The target is a DUF2917 domain-containing protein from Burkholderiales, possibly a single domain of it: MNSTHTLPIFQRLQGRASAGVKHQTKAMKKNELLSIARPLGYRIDCLQGGLWITQDGDSRDTLLSAGEHHIADGRTRLIVQALEAGVVRIAARAT

The starting binder is a nanobody, numbered sequentially along its chain, as is the target: QVQLVESGGGSVQAGGSLRLSCVASGDISSIRNMGWFRQAPGKEREGVAALTWSSGDTYYADSVKGRFTVSLDNAKNTVYLQMNSLKPEDTALYYCAALLARALPLLNPELYSYWGQGTQVTVSA

Predicted complex (target, then binder):
Amino acid sequence: MNSTHTLPIFQRLQGRASAGVKHQTKAMKKNELLSIARPLGYRIDCLQGGLWITQDGDSRDTLLSAGEHHIADGRTRLIVQALEAGVVRIAARAT
Amino acid sequence: QVQLVESGGGSVQAGGSLRLSCVASGDISSIRNMGWFRQAPGKEREGVAALTWSSGDTYYADSVKGRFTVSLDNAKNTVYLQMNSLKPEDTALYYCAALLARALPLLNPELYSYWGQGTQVTVSA
Repeated sequence: MNSTHTLPIFQRLQGRASAGVKHQTKAMKKNELLSIARPLGYRIDCLQGGLWITQDGDSRDTLLSAGEHHIADGRTRLIVQALEAGVVRIAARAT
Repeated sequence: QVQLVESGGGSVQAGGSLRLSCVASGDISSIRNMGWFRQAPGKEREGVAALTWSSGDTYYADSVKGRFTVSLDNAKNTVYLQMNSLKPEDTALYYCAALLARALPLLNPELYSYWGQGTQVTVSA
């Protein structure tokens, strides 16, 4: 897999998710990257492993261990990077 | 928004040198890293060199280490790529790009949000 191309999941997370889907779960290899162009309100759960979450123009890092979550409160591109092999769950709207 | 404008491309013989420039404008305070990337015909875009804006730390692809130097002139908001000992395989369209988030690895083009139009470098045998 060429990791330098936009992953298919980007477009589904940017408002193309089907109406009945509350979340998407993805296994991630160590150092695998996923980004969300319009992340405001997304919930990101670290189900296994560890995640590094950043956003364009934001100086703060978010580090998630298994069982932790992050609610995106910024509008700029958000990057999720796996620090080790693991599983992420992403929902387009937080409640 | 960040705008990037490259210049300095051209044709040189193998063993020659060129210096590329990339002038950044707009929301400069949001830039964390600048990178140089290249794309030869029929190949994927690849990372060449990167620089951390705040520290001046530099990073290079193995294929260019010892030959290329990336640097920053903070007063002019300009990043340079000094290319020495050029080889025909360095022929490509060269782009500068800006990364606005903390992310790794710095030579991954998918991390970069803003891109210049590119400047052609042609190295003849």

All structures and effects on binding here are computed, and none has been tested by experiment.

What does Arg32→Ala/Leu111→Ile do to the starting design? Binder Arg32, in CDR1, only grazes target Asp58 and Ser59, while Leu111, in CDR3, packs on target Leu33 and hydrogen-bonds through its backbone to Arg77. The pair is predicted to bind worse, and the starting design remains the incumbent, the best so far. The variant has no reliable pose, and neither replacement can be singled out.

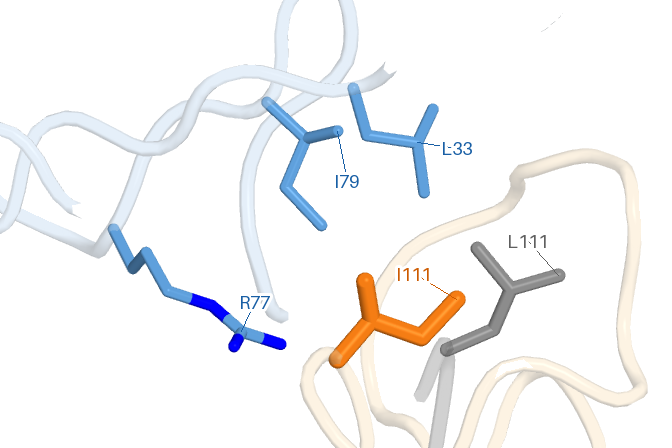
Leu111→Ile beside target Leu33, Arg77 and Ile79, with the old side chain gray, the new one orange and target residues blue. Only one of the repeated predictions is pictured each time, with dashes for its possible hydrogen bonds; the description keeps to bonds found in a majority of the models.

How does Leu100→Arg fare? This CDR3 leucine rests against target Asp56 and shares a backbone-to-backbone hydrogen bond with Gly57. The result is a large predicted loss, with no dependable placement on the target. Arginine might seem a natural partner for aspartate, but a long, charged side chain may fit poorly where the two backbones come so close.

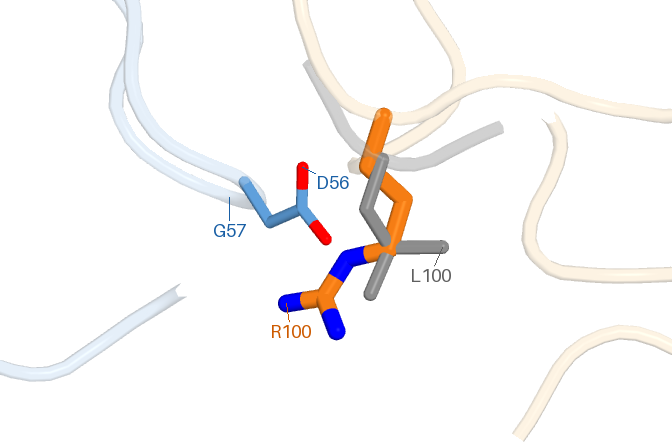
Leu100→Arg with target Asp56 and Gly57.

What follows from Ser113→Trp, further along CDR3? The binder's serine hydrogen-bonds to both Asp56 and Arg77 of the target. By the model, the variant is far less likely to bind. No convincing complex emerges, plausibly because a bulky indole cannot stand in for a small hydroxyl between two charged side chains.

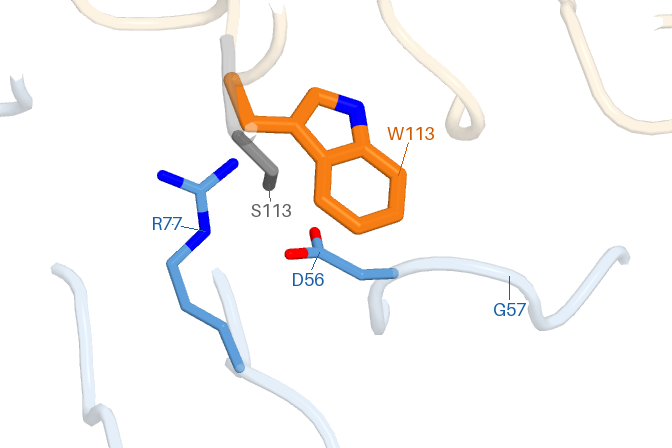
Ser113→Trp with target Asp56, Gly57 and Arg77.

What about Arg32→Ser, at the CDR1 position that brushes target Asp58 and Ser59? This design is predicted to bind far better and becomes the incumbent. Ser32 has no lasting contact with the target, but the pose shifts. Binder Pro105 now packs on target Pro8 and binder Asn108 on Leu7, while Ser113 loses its hydrogen bond to Arg77. The benefit looks indirect: shedding a long, little-used side chain may let CDR3 settle differently.

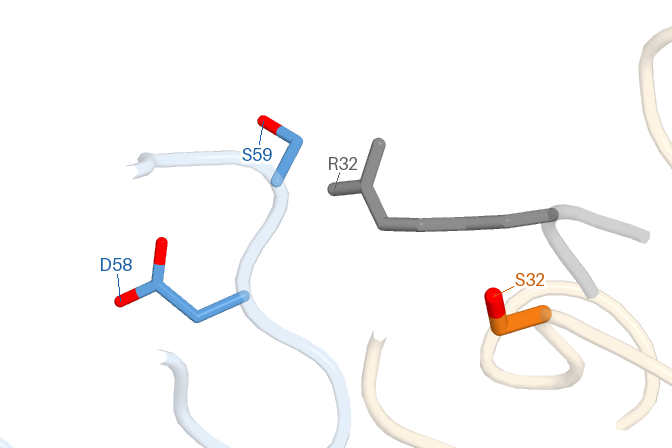
Arg32→Ser with target Asp58 and Ser59.

With Ser32 carried forward, what is the effect of Glu110→Gln? In the present pose, this CDR3 glutamate packs on target Phe10 and holds Arg12 by both a salt bridge and a backbone hydrogen bond. The variant is inferior by the score. Gln110 merely skims Phe10 and Arg77. Glutamine has nearly the same shape but no charge, so the missing salt bridge is a likely cause.

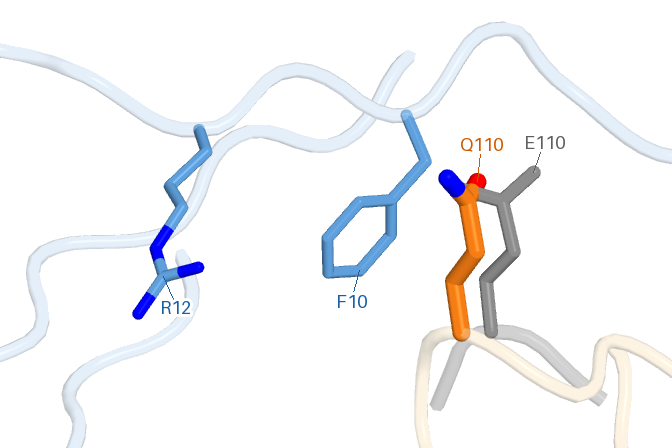
Glu110→Gln with target Phe10 and Arg12.

How does the incumbent respond to Leu100→Arg/Leu104→Phe? Binder Leu100 lies against target Asp56 and Gly57, and Leu104, also in CDR3, packs on Trp52 with a backbone hydrogen bond to Gln81. The combination is predicted to bind far worse and cannot be placed with confidence. Arg100 was already costly in the starting design, so this round says little about phenylalanine.

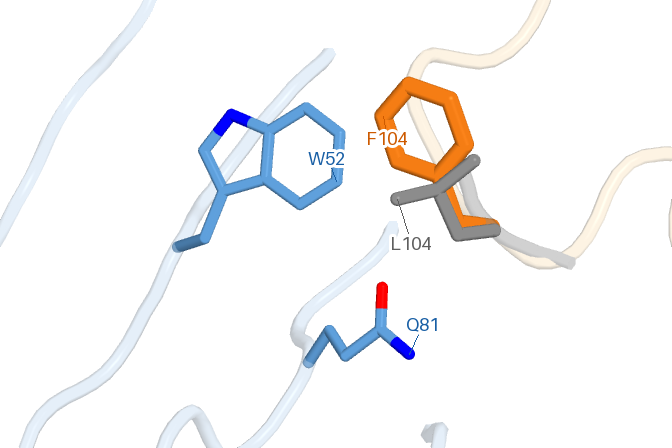
Leu104→Phe with target Trp52 and Gln81, the variant laid onto the incumbent's pose.

And Leu100→Arg alone, now that position 32 is serine? The leucine still packs on target Asp56 and pairs its backbone with Gly57. A large predicted loss follows, again without a trustworthy pose. Seeing this in two backgrounds suggests that the difficulty belongs to position 100 itself.

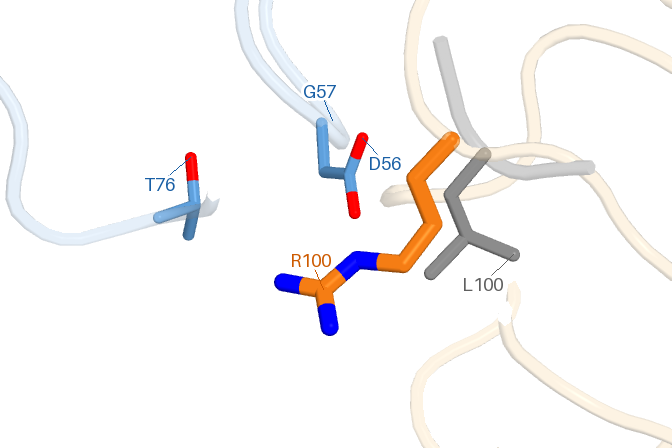
Leu100→Arg with target Asp56, Gly57 and Thr76.

What comes of Leu100→Arg/Glu110→Gln? These replace the binder's leucine beside target Asp56 and Gly57 and its glutamate beside Phe10 and Arg12. The design is far inferior by the score, and its placement is uncertain. Each replacement was unfavorable alone, and nothing suggests that one compensates for the other.

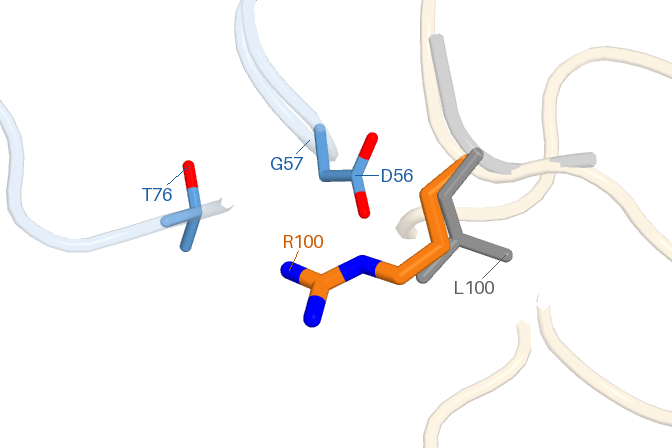
Leu100→Arg with target Asp56, Gly57 and Thr76, the variant laid onto the incumbent's pose.

Where does Leu111→Ile lead by itself? In the incumbent, the binder's leucine packs on target Phe10 and Leu33, and its backbone bonds to Arg77. The model rates the variant far less likely to bind. Ile111 keeps Leu33 and Arg77 but loses Phe10. Elsewhere, binder Pro105 leaves target Pro8, and Ser113 regains its bond to Arg77. Isoleucine is similarly hydrophobic but branches nearer the backbone, so shape probably matters here.

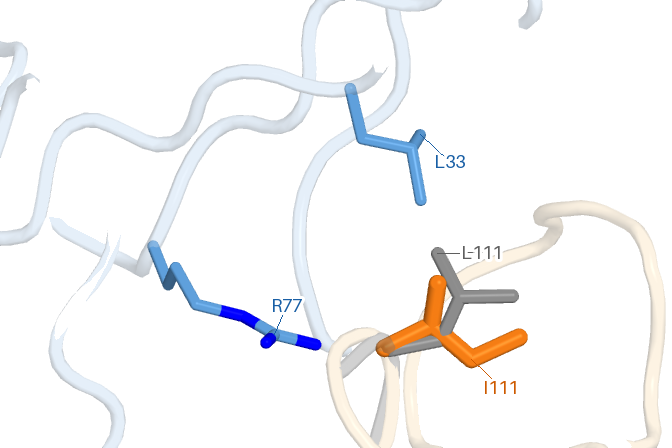
Leu111→Ile with target Leu33 and Arg77, the old binder laid onto the new pose.

What happens with Leu104→Phe/Glu110→Gln? Binder Leu104 sits on target Trp52 and bonds to Gln81, while Glu110 engages Phe10 and Arg12. This round gives a predicted loss. Phe104 retains the backbone bond to Gln81 but does not pack on Trp52, and Gln110 has only a faint contact with Arg77. Gln110 alone was also a loss, so phenylalanine's share is unclear.

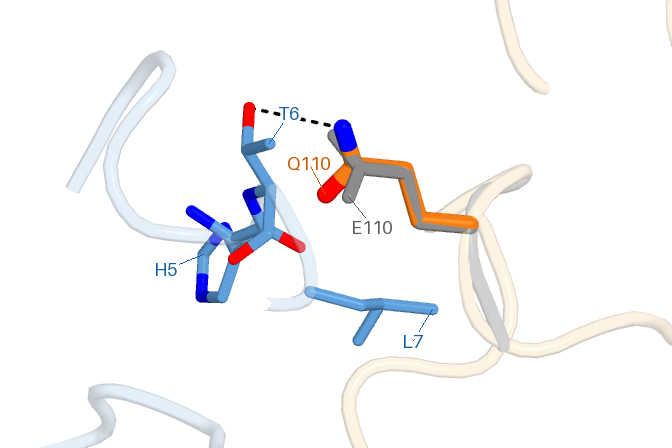
Glu110→Gln with target His5, Thr6 and Leu7, the old binder laid onto the new pose.

How does Leu99→Trp/Leu104→Met compare? Leu99, in CDR3, hardly reaches target Arg77, whereas Leu104 contacts Trp52 and Gln81. The pair is predicted to bind far worse, and no firm pose is found. Tryptophan could crowd the loop, or flexible methionine could sit less snugly on Trp52, but the two effects cannot be separated.

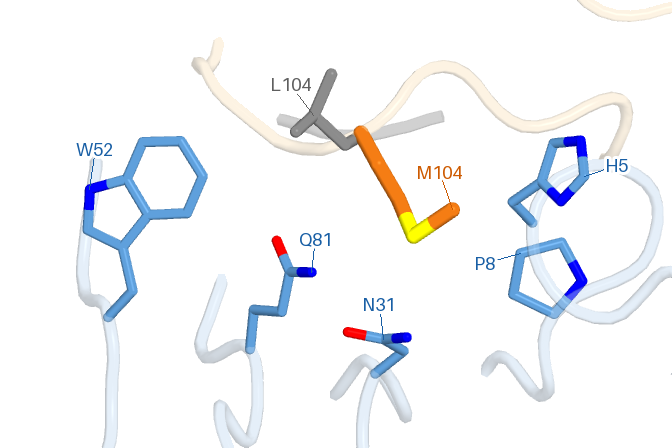
Leu104→Met with target His5, Pro8, Asn31, Trp52 and Gln81.

What does Leu99→Glu/Arg102→Glu bring? Binder Leu99 lightly touches target Arg77. Arg102, in CDR3, packs on Trp52 and Ser59, forms a salt bridge with Asp61, and hydrogen-bonds to the backbones of Ser59 and Arg60, while its own backbone bonds to Thr54. It brings a large predicted loss, with no credible complex. Putting a negative charge beside Asp61 is the obvious suspect, although Glu99 may contribute.

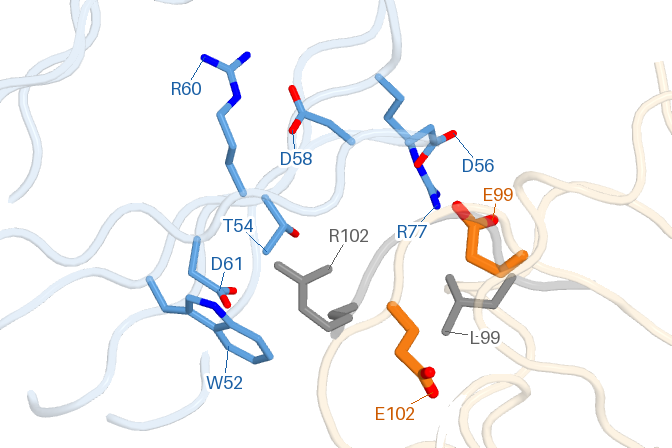
Arg102→Glu and Leu99→Glu with target Trp52, Thr54, Asp56, Asp61 and Arg77, the variant laid onto the incumbent's pose.

What is the result of Ala101→Ser/Asn108→Arg? Both lie in CDR3, with Ala101 against target Asp56 and Asn108 against Leu7. By the model, this binder is far less likely to bind, and its position on the target is unresolved. An added hydroxyl might disturb close packing, and a long, charged side chain might suit Leu7 poorly, but neither is tested alone.

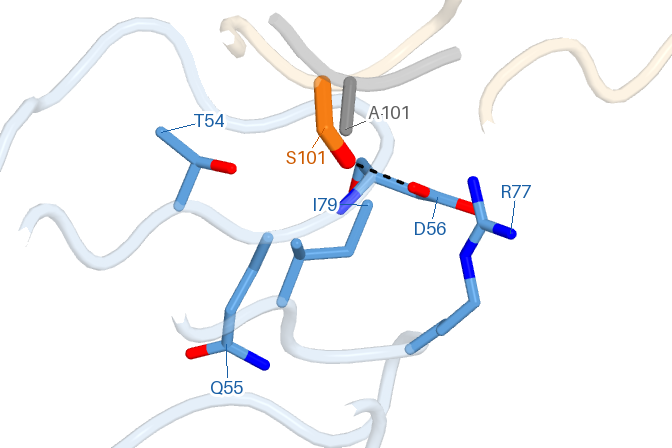
Ala101→Ser with target Thr54, Gln55, Asp56, Arg77 and Ile79.

What if the replacements are Leu100→Ser/Glu110→Val? The binder's leucine meets target Asp56 and Gly57, and its glutamate meets Phe10 and Arg12. The variant is far inferior by the score and lacks a reliable pose. Serine offers less packing surface and valine cannot form a salt bridge. Either could matter, in keeping with the earlier rounds at these positions.

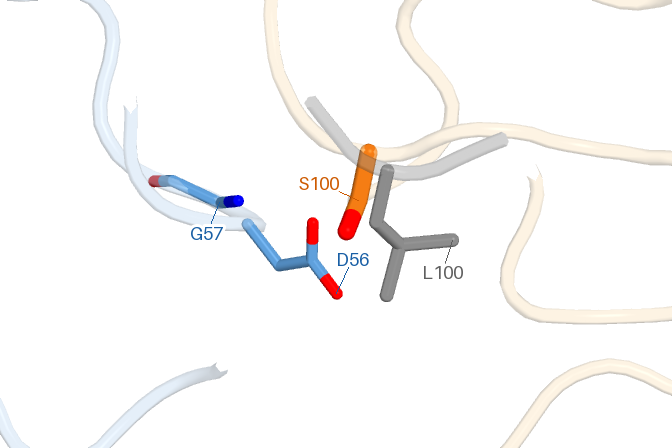
Leu100→Ser with target Asp56 and Gly57.

How does Ser30→Ile/Asn108→Asp turn out? Binder Ser30, in CDR1, just brushes target Gly57, and Asn108 packs on Leu7. The design is predicted to bind far worse. Ile30 remains as marginal as the serine, while Asp108 only grazes Leu7 and Pro8. A charge beside these nonpolar residues may be unwelcome, but such small contact changes do not fully explain so large a drop.

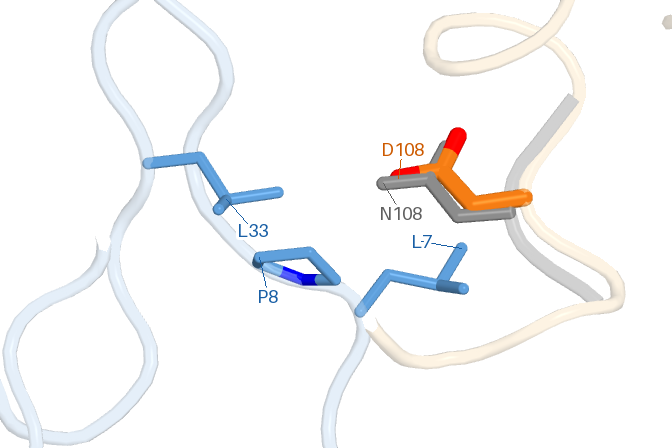
Asn108→Asp with target Leu7, Pro8 and Leu33.

What happens to CDR3 with Leu104→Phe/Pro105→Gly? Leu104 packs on target Trp52 and bonds through its backbone to Gln81, and its neighbor Pro105 rests on Pro8. The pair yields a predicted gain and becomes the incumbent, so both replacements are carried forward. Phe104 keeps the backbone bond and packs on Asn31, Trp52, Gln81 and Leu83, while Gly105 makes no steady contact.

The pose shifts too. Binder Arg102 adds packing on target Asp61, Leu111 reaches Ile79, and Ser113 bonds to Arg77 again. Binder Ala101, Asn108 and Glu110 give up their packing on Asp56, Leu7 and Phe10, respectively. Exchanging rigid proline for flexible glycine may let the aromatic ring seat itself, which would fit its lack of packing on Trp52 when proline was still present. Neither replacement is tested alone, so the credit belongs to the pair.

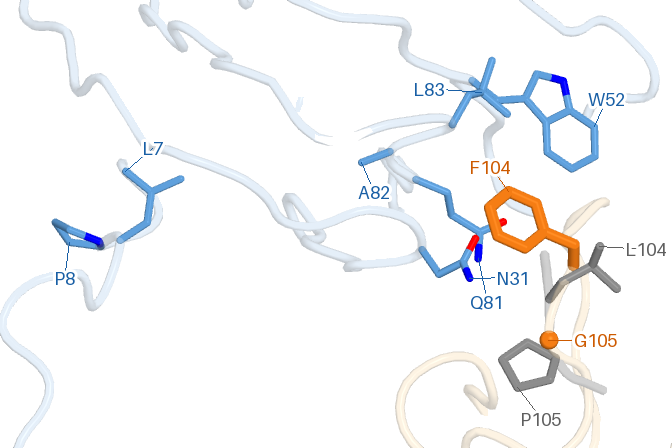
Leu104→Phe and Pro105→Gly with target Leu7, Pro8, Asn31, Trp52, Gln81 and Leu83.

What does Ser30→His do? In this incumbent, the CDR1 serine has no persistent contact with the target. The variant is about level by the score, and Ser30 stays. His30 packs on target Gly57 and hydrogen-bonds to its backbone. A new bond at the rim may do little more than replace one made with water.

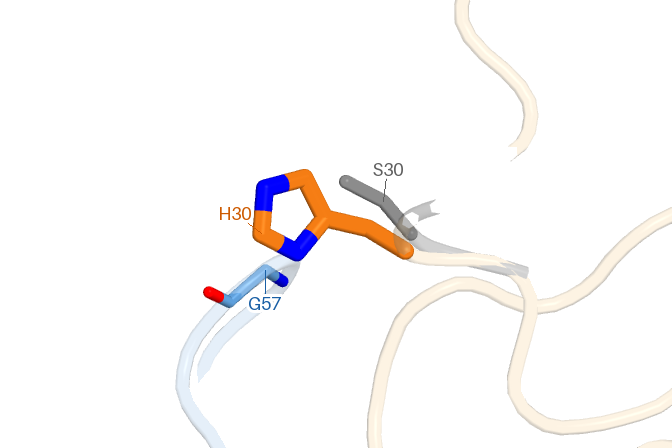
Ser30→His with target Gly57.

What is the outcome of Arg102→Tyr? The binder's arginine packs on target Trp52 and Asp61, forms a salt bridge with Asp61, and hydrogen-bonds to the Ser59 backbone, with its own backbone bonded to Thr54. Tyrosine gives a large predicted loss and no dependable pose. Its ring could in principle lie on Trp52, but it cannot supply the positive charge that Asp61 appears to favor.

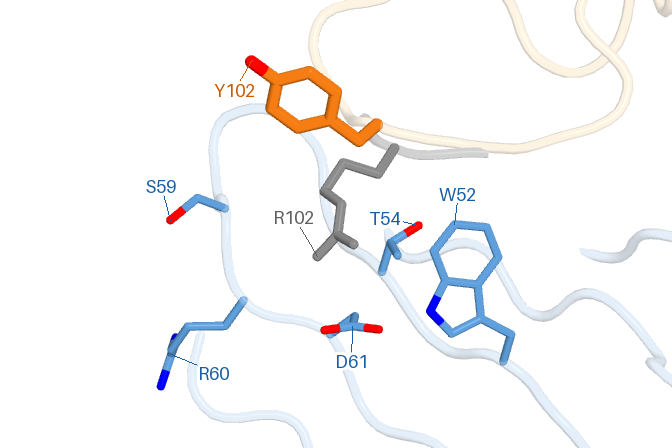
Arg102→Tyr with target Trp52, Thr54, Ser59, Arg60 and Asp61, the variant laid onto the incumbent's pose.

The best design overall carries Arg32→Ser/Leu104→Phe/Pro105→Gly. It is predicted to bind far better than the start, although its modeled interface is only moderately confident.

Its sequence is: QVQLVESGGGSVQAGGSLRLSCVASGDISSISNMGWFRQAPGKEREGVAALTWSSGDTYYADSVKGRFTVSLDNAKNTVYLQMNSLKPEDTALYYCAALLARAFGLLNPELYSYWGQGTQVTVSA

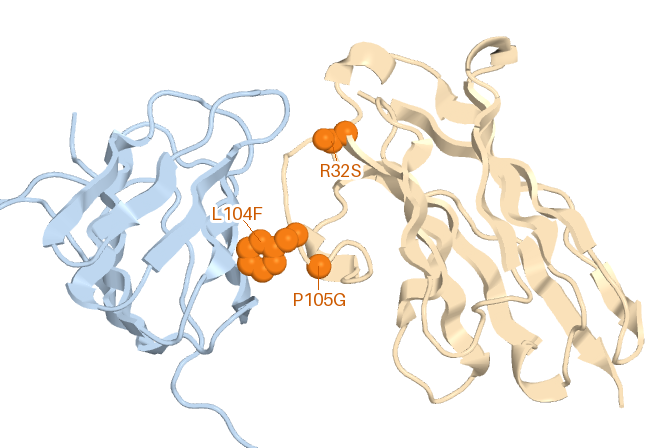
The whole final complex, with the target pale blue, the binder pale orange and the side chains that differ from the start as orange spheres.

For this target, the predictions favor an interface carried by CDR3 and secured by backbone hydrogen bonds from binder positions 100, 102, 104, 110 and 111 to target Gly57, Thr54, Gln81 and Arg77. At binder position 102 they favor arginine, which can both lie on Trp52 and pair with Asp61. At 104, phenylalanine followed by glycine covers the patch of Asn31, Trp52, Gln81 and Leu83. Leucine is preferred at 100, against Asp56, and at 111, against Leu33 and Ile79. A small hydroxyl suits 113, between Asp56 and Arg77. Glutamate is preferred at 110, though it was tested only in the earlier pose, where it paired with Arg12. In CDR1, serine is favored over arginine at 32, and an extra contact from 30 earns nothing evident.

The predictions argue against arginine at 100, tyrosine at 102, isoleucine at 111 and tryptophan at 113, and less strongly against glutamine at 110. Replacements at 99, 101 and 108 appeared only in unfavorable pairs, so they call for caution without establishing a rule.